Side-chain changes in a minibinder against a DUF6036 domain-containing protein

The target is a DUF6036 domain-containing protein from Acidobacteriaceae.

Target sequence: MSMLRDQRDLLSAFNAEGVEYMVVGGHAVNAYGVPRLTKDLDVFIRASRSNSERVFRALARFGVPLEGLSATDFCKNPDEIFQIGVEPSRIDVLQGLSGVDFESAWSRRVWFEVEEGLKAPFLSLEDLLANKQTTGRPQDLADLHHLEKMKDLKD

Starting binder: MKKKPFLEIERDKSNGKRFKIIISRDKKDGDIYYVKLILIDEDNGSEEVVSDSSTPFSDPEEAKEEVKKLLKKYRQQ

Backbone model:
Amino acid sequence: MSMLRDQRDLLSAFNAEGVEYMVVGGHAVNAYGVPRLTKDLDVFIRASRSNSERVFRALARFGVPLEGLSATDFCKNPDEIFQIGVEPSRIDVLQGLSGVDFESAWSRRVWFEVEEGLKAPFLSLEDLLANKQTTGRPQDLADLHHLEKMKDLKD
Amino acid sequence: MKKKPFLEIERDKSNGKRFKIIISRDKKDGDIYYVKLILIDEDNGSEEVVSDSSTPFSDPEEAKEEVKKLLKKYRQQ
Repeated sequence: MSMLRDQRDLLSAFNAEGVEYMVVGGHAVNAYGVPRLTKDLDVFIRASRSNSERVFRALARFGVPLEGLSATDFCKNPDEIFQIGVEPSRIDVLQGLSGVDFESAWSRRVWFEVEEGLKAPFLSLEDLLANKQTTGRPQDLADLHHLEKMKDLKD
Repeated sequence: MKKKPFLEIERDKSNGKRFKIIISRDKKDGDIYYVKLILIDEDNGSEEVVSDSSTPFSDPEEAKEEVKKLLKKYRQQ
């Protein structure tokens, strides 16, 4: 397991507050069997008022400095990315994901156990492939290639 | 020294100025708050550190007001 303690603690806080989120990015790639060095945790959240309030409470519980932010800041400014953590640990909170609609992806979410007693919802393999196809950066295309191979083997 | 919790807000560029606002809290010296603003050049992606409030705050209400000021100024561009 490659997820850092602070990252697991954040997921635990999100779960405790009922935050609607999915793990995406490099940790999702790892979960589908493609080994990849990644230090950042990427979470894709539902950008709704009620979910923003849950995110705010979870981050407050986690100990993130929130001075000047409000409980609706995680839904009202969809062009903003929030990065939190304690160096070198980083967690990206994303309100959007290229090529992926939250509602559709939520219906397809896959639960993985990230440590004993802690489960988290992940972006489905289908939606992860769509995301990588859409972003198309060199690393994304490499991930796409390997994920497609893993999909064929598992089917 | 590097064990300071932080929150960073970055605007993903579309038609406004890109920015990062970084809030960090250092509990080692009491609750000392740092608020930093970084502006990002749209044309070449270079970063200019602009710190309207590089001076640390010991009063969380002062940090709160500085963050609100920066967000108001740069979200509306």

All structures and binding outcomes here come from prediction, and none has been measured.

The first variant is K3P/K4R/F6Y. In the starting binder, Lys3 rests on target Val86 and Lys4 only grazes that loop, while Phe6 lies along target Ile84 through Glu87 and Arg90 and shares a backbone hydrogen bond with Gly85. With these changes, the binder likely ranks far below the starting design, which remains the current lead. No reliable bound pose emerges. Proline may restrict the binder's opening loop, but its effect can't be separated from the others.

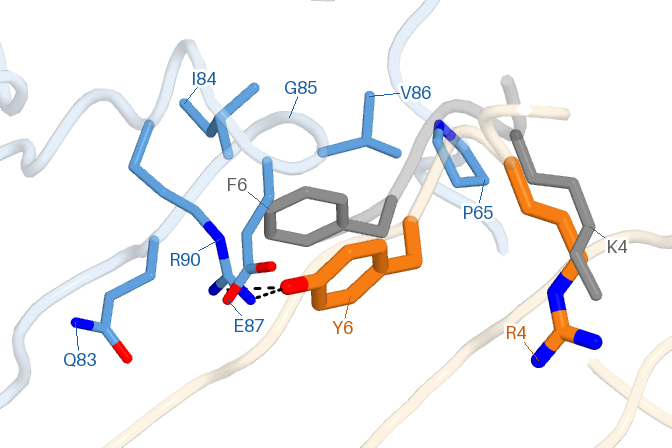
F6Y and K4R near target Gly85, Val86 and Glu87, with old side chains gray, new ones orange and target residues blue. Throughout, dashed lines are the polar contacts of just the one model drawn; the text counts only contacts that most of the models share.

I9H/D12N/I23Y alters binder Ile9, which packs against target Leu69, Glu80 and Phe82; Asp12, whose backbone bonds to target Asp79; and Ile23, which sits on target Pro65. Toward the target, this variant is predicted to be much the weaker binder. Its placement is uncertain, perhaps because polar histidine suits the greasy Leu69 and Phe82 surface poorly.

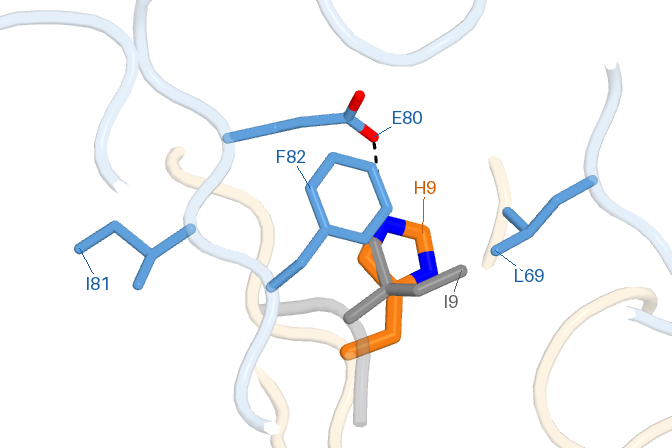
I9H beside target Leu69, Glu80 and Phe82.

In K2H/K68L/R75Y, binder Lys2 has no steady partner, helix residue Lys68 touches target Gly68, and Arg75 forms salt bridges with target Asp73 and Glu80. The variant shows far poorer predicted binding, with no dependable pose. Tyrosine cannot supply the charge those acids pair with, which is a plausible cause.

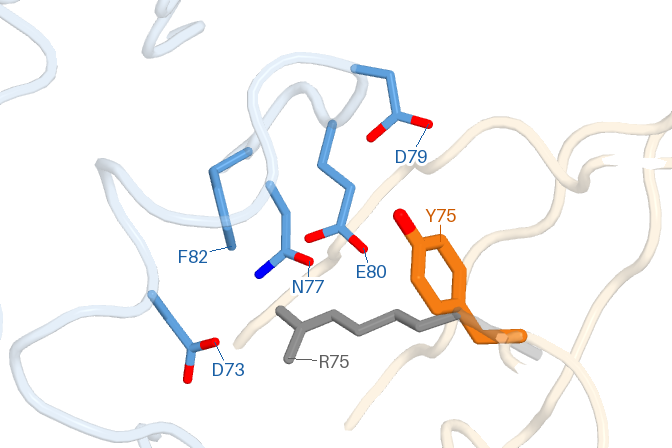
R75Y laid onto the earlier design's pose, near target Asp73, Asn77 and Glu80.

F6Q/S24N/R25H replaces the binder's Phe6 ring on the target's Gly85 loop, along with Ser24, which brushes target Pro65, and Arg25, which packs on Pro65 and hydrogen bonds to the target's Gly63 backbone. The predicted outcome is a loss of binding. Gln6 keeps the backbone bond but none of the ring's packing, His25 keeps Pro65 but loses Gly63, and Asn24 still only brushes the surface. Binder Pro5 gains target Phe62, while Leu7 loses target Ile84. The smaller side chains at 6 and 25 probably leave the interface less well covered.

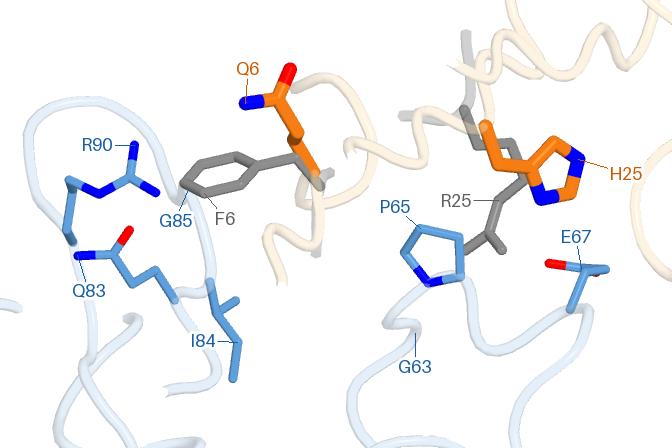
F6Q and R25H with target Gly63, Pro65, Gly85 and Arg90.

Next is P5D/L7I/D12S. Binder Pro5 lies against target Pro65, Leu7 against target Val64, Leu69 and Ile84, and Asp12 makes its backbone bond to target Asp79. Relative to the current lead, this probably binds far worse, and the model cannot settle on a complex. A charge beside Pro65 or different branching at position 7 could each spoil nonpolar packing.

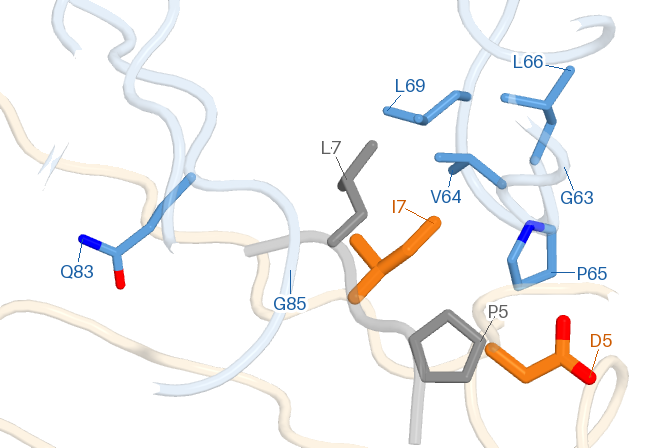
L7I and P5D near target Val64, Pro65 and Leu69.

K2R/E8D/R25K preserves every charge. Binder Lys2 has no regular partner, Glu8 pairs its backbone with target Gln83 and salt bridges to target Arg90, and Arg25 reaches the target's Gly63 backbone. With these changes, the binder likely falls far below the current lead, and no trustworthy pose remains. Aspartate is shorter than glutamate and less comfortable in a strand, and lysine lacks arginine's broad hydrogen-bonding head, so charge alone may not be enough.

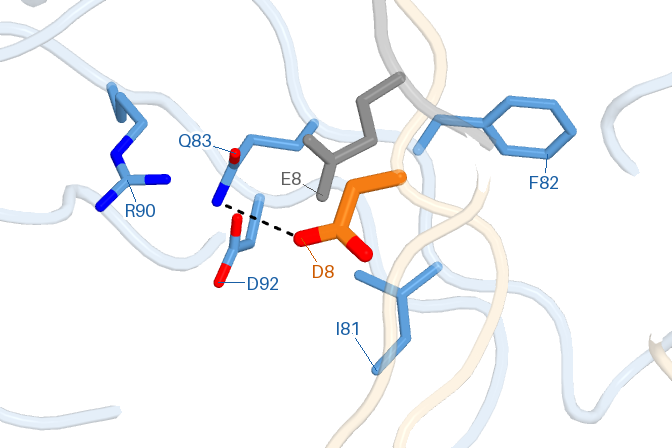
E8D beside target Gln83 and Arg90.

F6H/R11H/K68H puts histidine in place of binder Phe6 on the target's Gly85 loop, Arg11 in its salt bridge to target Asp79, and Lys68 over target Gly68. This is expected to be a much weaker binder, and its position on the target is unresolved. Histidine is mostly neutral, so it would be a poor stand-in for arginine, and it offers less nonpolar surface than phenylalanine.

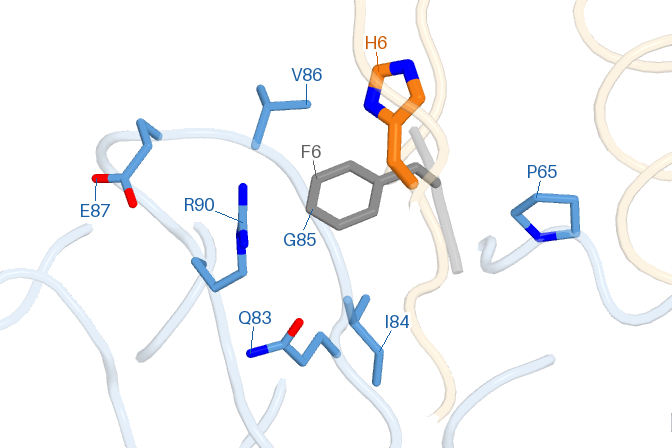
F6H with target Ile84, Gly85, Val86 and Arg90.

F6W/R11K/K64L changes the same binder Phe6 and Arg11, plus Lys64, which leans from the helix onto target Glu67. The variant shows much poorer binding in the prediction and has no convincing pose. Tryptophan may be too bulky, or the helix may miss a positive charge near Glu67, but there are no contacts to decide between these.

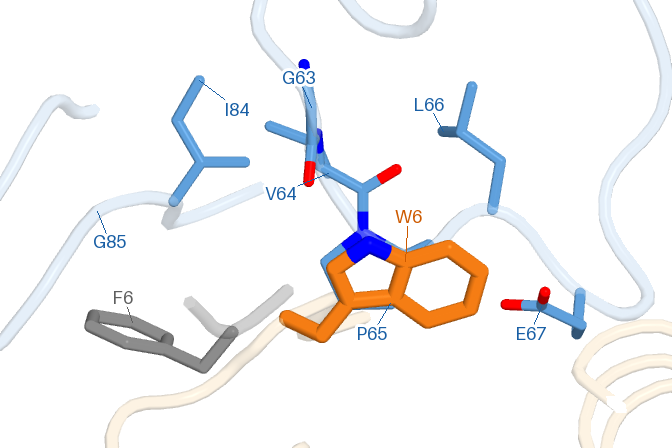
F6W laid onto the earlier design's pose, with target Pro65, Ile84 and Gly85.

L7Y/E8L/I9R rewrites the middle of the binder's first strand, where Leu7 and Ile9 cover target Val64, Leu69, Phe82 and Ile84, and Glu8 pairs with target Arg90. The computed outcome is a large loss of binding, with no clear docking. Putting polar groups against a hydrophobic patch while removing a salt bridge probably mismatches both faces of the strand.

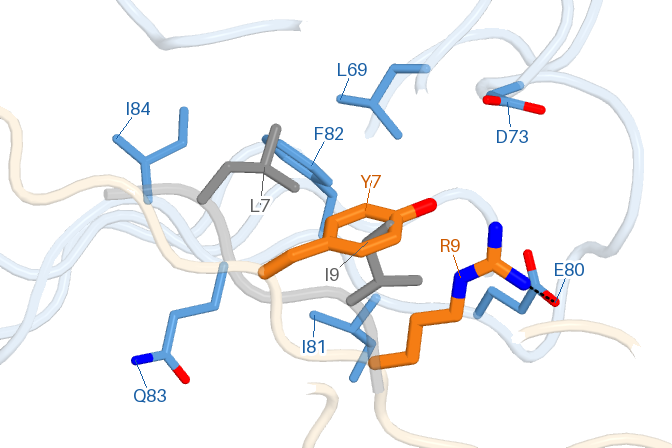
L7Y and I9R near target Leu69, Phe82 and Ile84.

K3H/D12E/A63L involves more peripheral contacts: binder Lys3 on target Val86, the Asp12 backbone on target Asp79, and Ala63 just reaching target Glu67. Compared with the current lead, it probably binds far worse. The complex is poorly defined, and those modest contacts don't explain so large a drop.

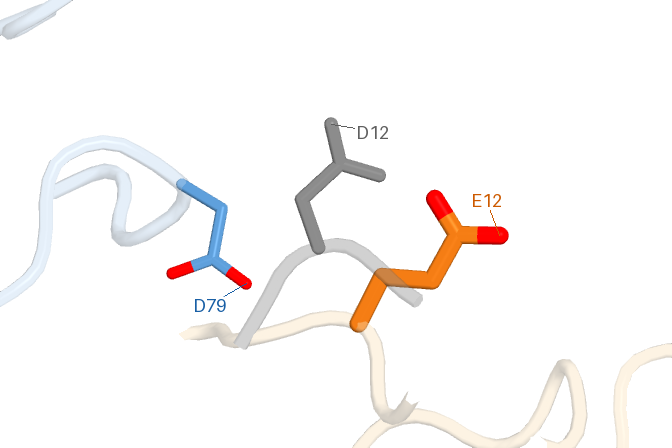
D12E next to target Asp79.

In K2L/Y33R/R75W, binder Lys2 is largely free, Tyr33 packs against and hydrogen bonds to target Glu67, and Arg75 pairs with target Asp73 and Glu80. With this set, the binder likely ranks well below the current lead, a large drop that leaves no secure pose. Arginine might seem a natural partner for Glu67, but any benefit could be hidden by stripping the charge from position 75.

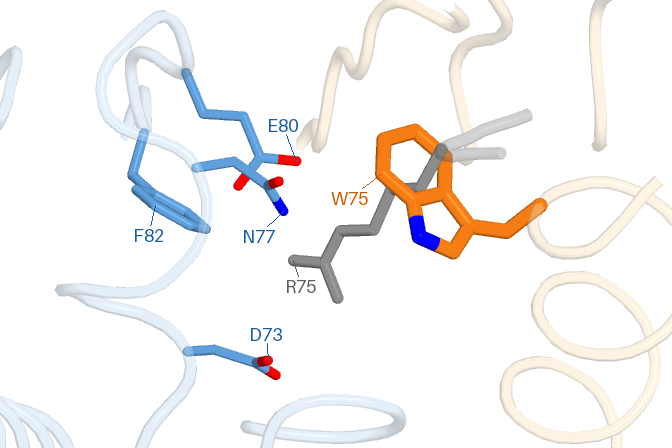
R75W near target Asp73, Asn77 and Glu80.

I23W/S24V/R75Y takes binder Ile23 and the lightly touching Ser24, both by target Pro65, together with Arg75 between target Asp73 and Glu80. The variant is modelled as by far the weaker binder, with no firm placement. Again an aromatic replaces the arginine, though tryptophan could also crowd Pro65.

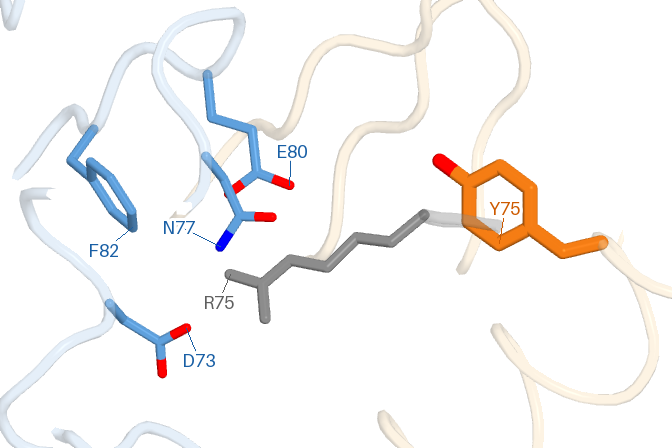
R75Y laid onto the earlier design's pose, beside target Asp73, Glu80 and Phe82.

R25S/Y33N/K68L alters binder Arg25 at target Gly63 and Pro65, Tyr33 at target Glu67, and Lys68 at target Gly68. It shows far poorer predicted binding and yields no credible pose. Serine and asparagine are short and polar, and may leave this target loop uncovered.

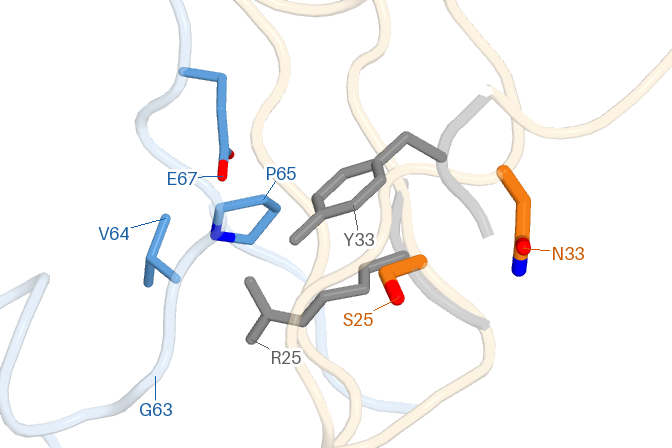
R25S and Y33N facing target Gly63, Pro65 and Glu67.

E10V/I23L/Y33L changes binder Glu10, which only pairs its backbone with target Ile81, as well as Ile23 on target Pro65 and Tyr33 on target Glu67. The predicted outcome is a gain in binding, and this becomes the current lead. Val10 keeps the backbone bond and adds packing on target Gln83. Leu23 touches target Pro65 and Leu66, and Leu33 gives up the hydrogen bond but covers Pro65 and Glu67. Binder Arg25 trades Gly63 for a salt bridge with Glu67. Valine favors strands and the leucines plausibly fit the loop more snugly, though no single change can claim the gain.

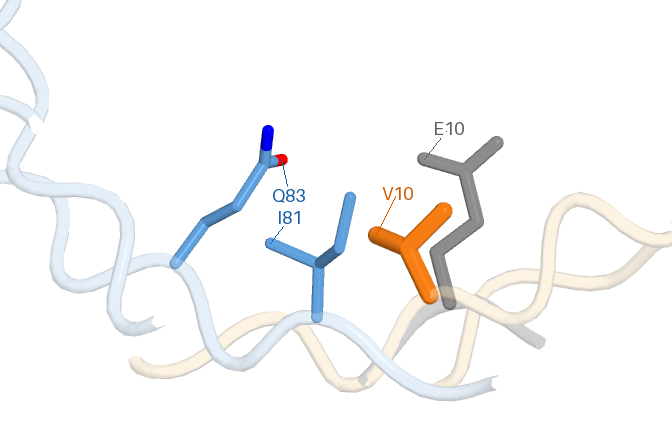
E10V with target Ile81 and Gln83.

P5M/F6Y/I9Y is built on that new lead, in which binder Pro5 rests on target Phe62, Gly63 and Val64, Phe6 on target Gly85 and Arg90, and Ile9 on target Leu69, Glu80 and Phe82. Relative to the current lead, it probably binds far worse, and the pose becomes unreliable. Tyrosine may overfill the space at position 9, or the loop may need proline's rigidity.

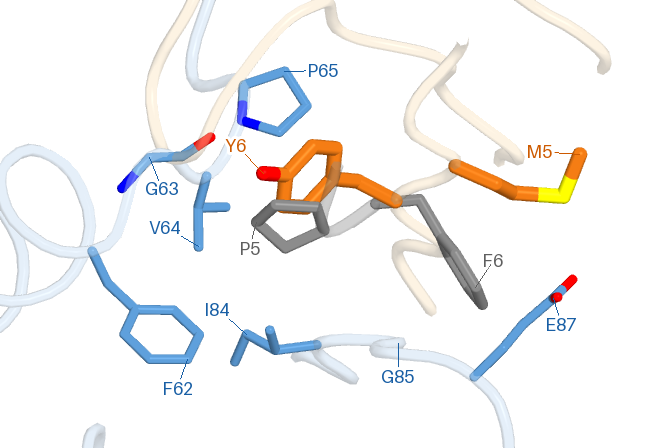
F6Y and P5M laid onto the earlier design's pose, near target Phe62, Val64 and Gly85.

K4R/F6Y/S24A changes binder Lys4, which just grazes target Gly85; Phe6, on target Gly85 and Arg90; and Ser24, at the edge of target Pro65. With these changes, the binder likely ranks above the current lead, and it takes over that role. Arg4 forms salt bridges with target Asp6 and Asp9, hydrogen bonds to the backbones of target Phe62 and Gly63, and packs on Phe62 and Val64. Tyr6 keeps the Gly85 backbone bond and packs on target Gly85 and Val86, while Ala24 makes no lasting contact. Binder Lys2 also reaches target Asp6, Leu23 adds target Glu67, and Arg25 returns from Glu67 to Gly63.

Anchoring the opening loop on an acidic patch is the likeliest explanation. K4R and F6Y were also in the first variant, so the difference there may lie in K3P, the absence of S24A or the older background.

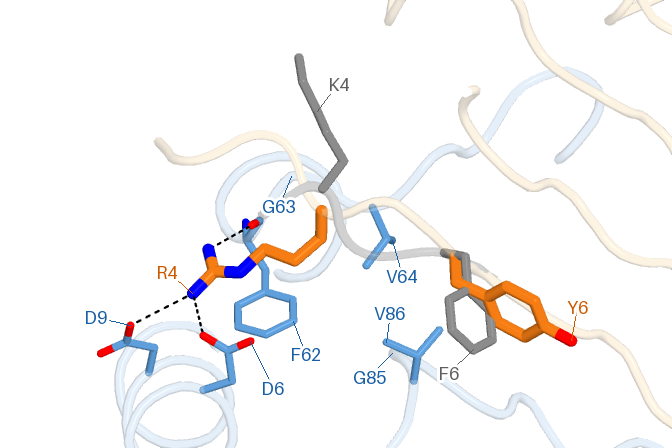
F6Y and K4R with target Asp6, Asp9, Phe62, Gly85 and Val86.

In V10S/R11K/E66R, binder Val10 pairs with the target's Ile81 backbone and packs on Gln83, Arg11 rests on target Asp79, and Glu66 has no steady partner. Toward the target, this variant is predicted to be much weaker. The binder shifts: Ser10 only skims target Val86, Lys11 and Arg66 find no stable contacts, and binder Arg25 and Lys64 let go of target Gly63 and Gly68. Serine's weaker strand preference may loosen the pairing that holds the binder in register.

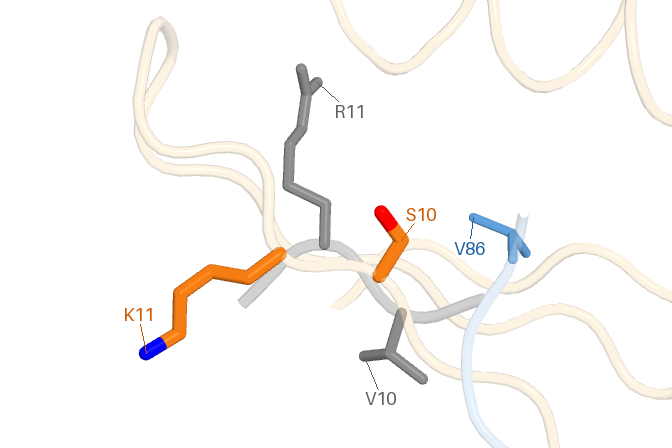
V10S and R11K, with the old binder laid onto the new pose, near target Val86.

K3P/I9V/I21V changes binder Lys3, which brushes target Gly63; Ile9, on target Leu69, Glu80 and Phe82; and Ile21, which has no regular target contact. The variant shows much poorer computed binding, without a dependable pose. Valine may underfill the site at position 9, and proline at 3 again accompanies a large drop.

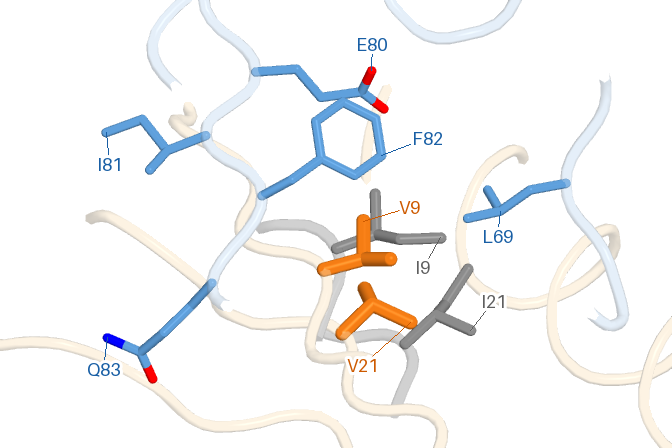
I9V and I21V with target Leu69, Glu80 and Phe82.

The best design overall carries E10V/I23L/Y33L and K4R/F6Y/S24A. It is predicted to bind far better than the starting design, with a confidently modelled interface.

Final binder: MKKRPYLEIVRDKSNGKRFKIILARDKKDGDILYVKLILIDEDNGSEEVVSDSSTPFSDPEEAKEEVKKLLKKYRQQ

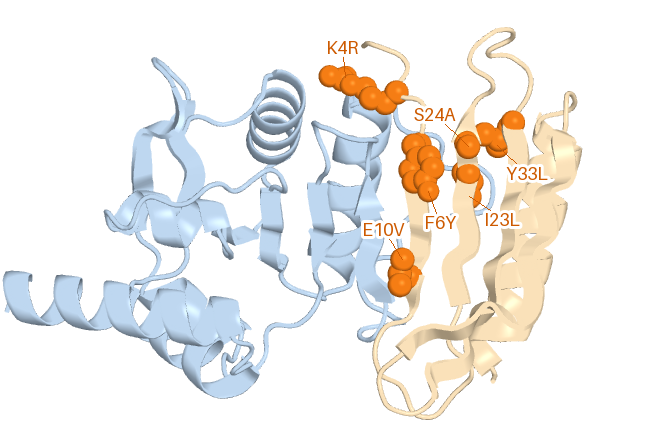
The final complex, with the target pale blue, the binder pale orange and side chains that differ from the start as orange spheres.

The predictions favor a binder whose first strand pairs with the target's, with binder positions 6, 8 and 10 bonding to the backbones of target Gly85, Gln83 and Ile81. That strand does best with tyrosine or phenylalanine at 6, leucine at 7 and isoleucine at 9 against the hydrophobic surface around target Phe82, glutamate at 8 for target Arg90, and valine at 10. Leucines at binder 23 and 33 suit the target's Pro65 to Glu67 loop. Arginines are favored at binder 4 for target Asp6 and Asp9, at 11 for Asp79, at 25 for the Gly63 backbone, and at 75 for Asp73 and Glu80.

The predictions disfavor variants with proline at binder 3, replacements for Pro5, Ile9 or Asp12, aromatics at 23 or 75, or shorter side chains at 8, 11 and 25. Every change was made alongside others, so these are patterns across variants rather than isolated effects.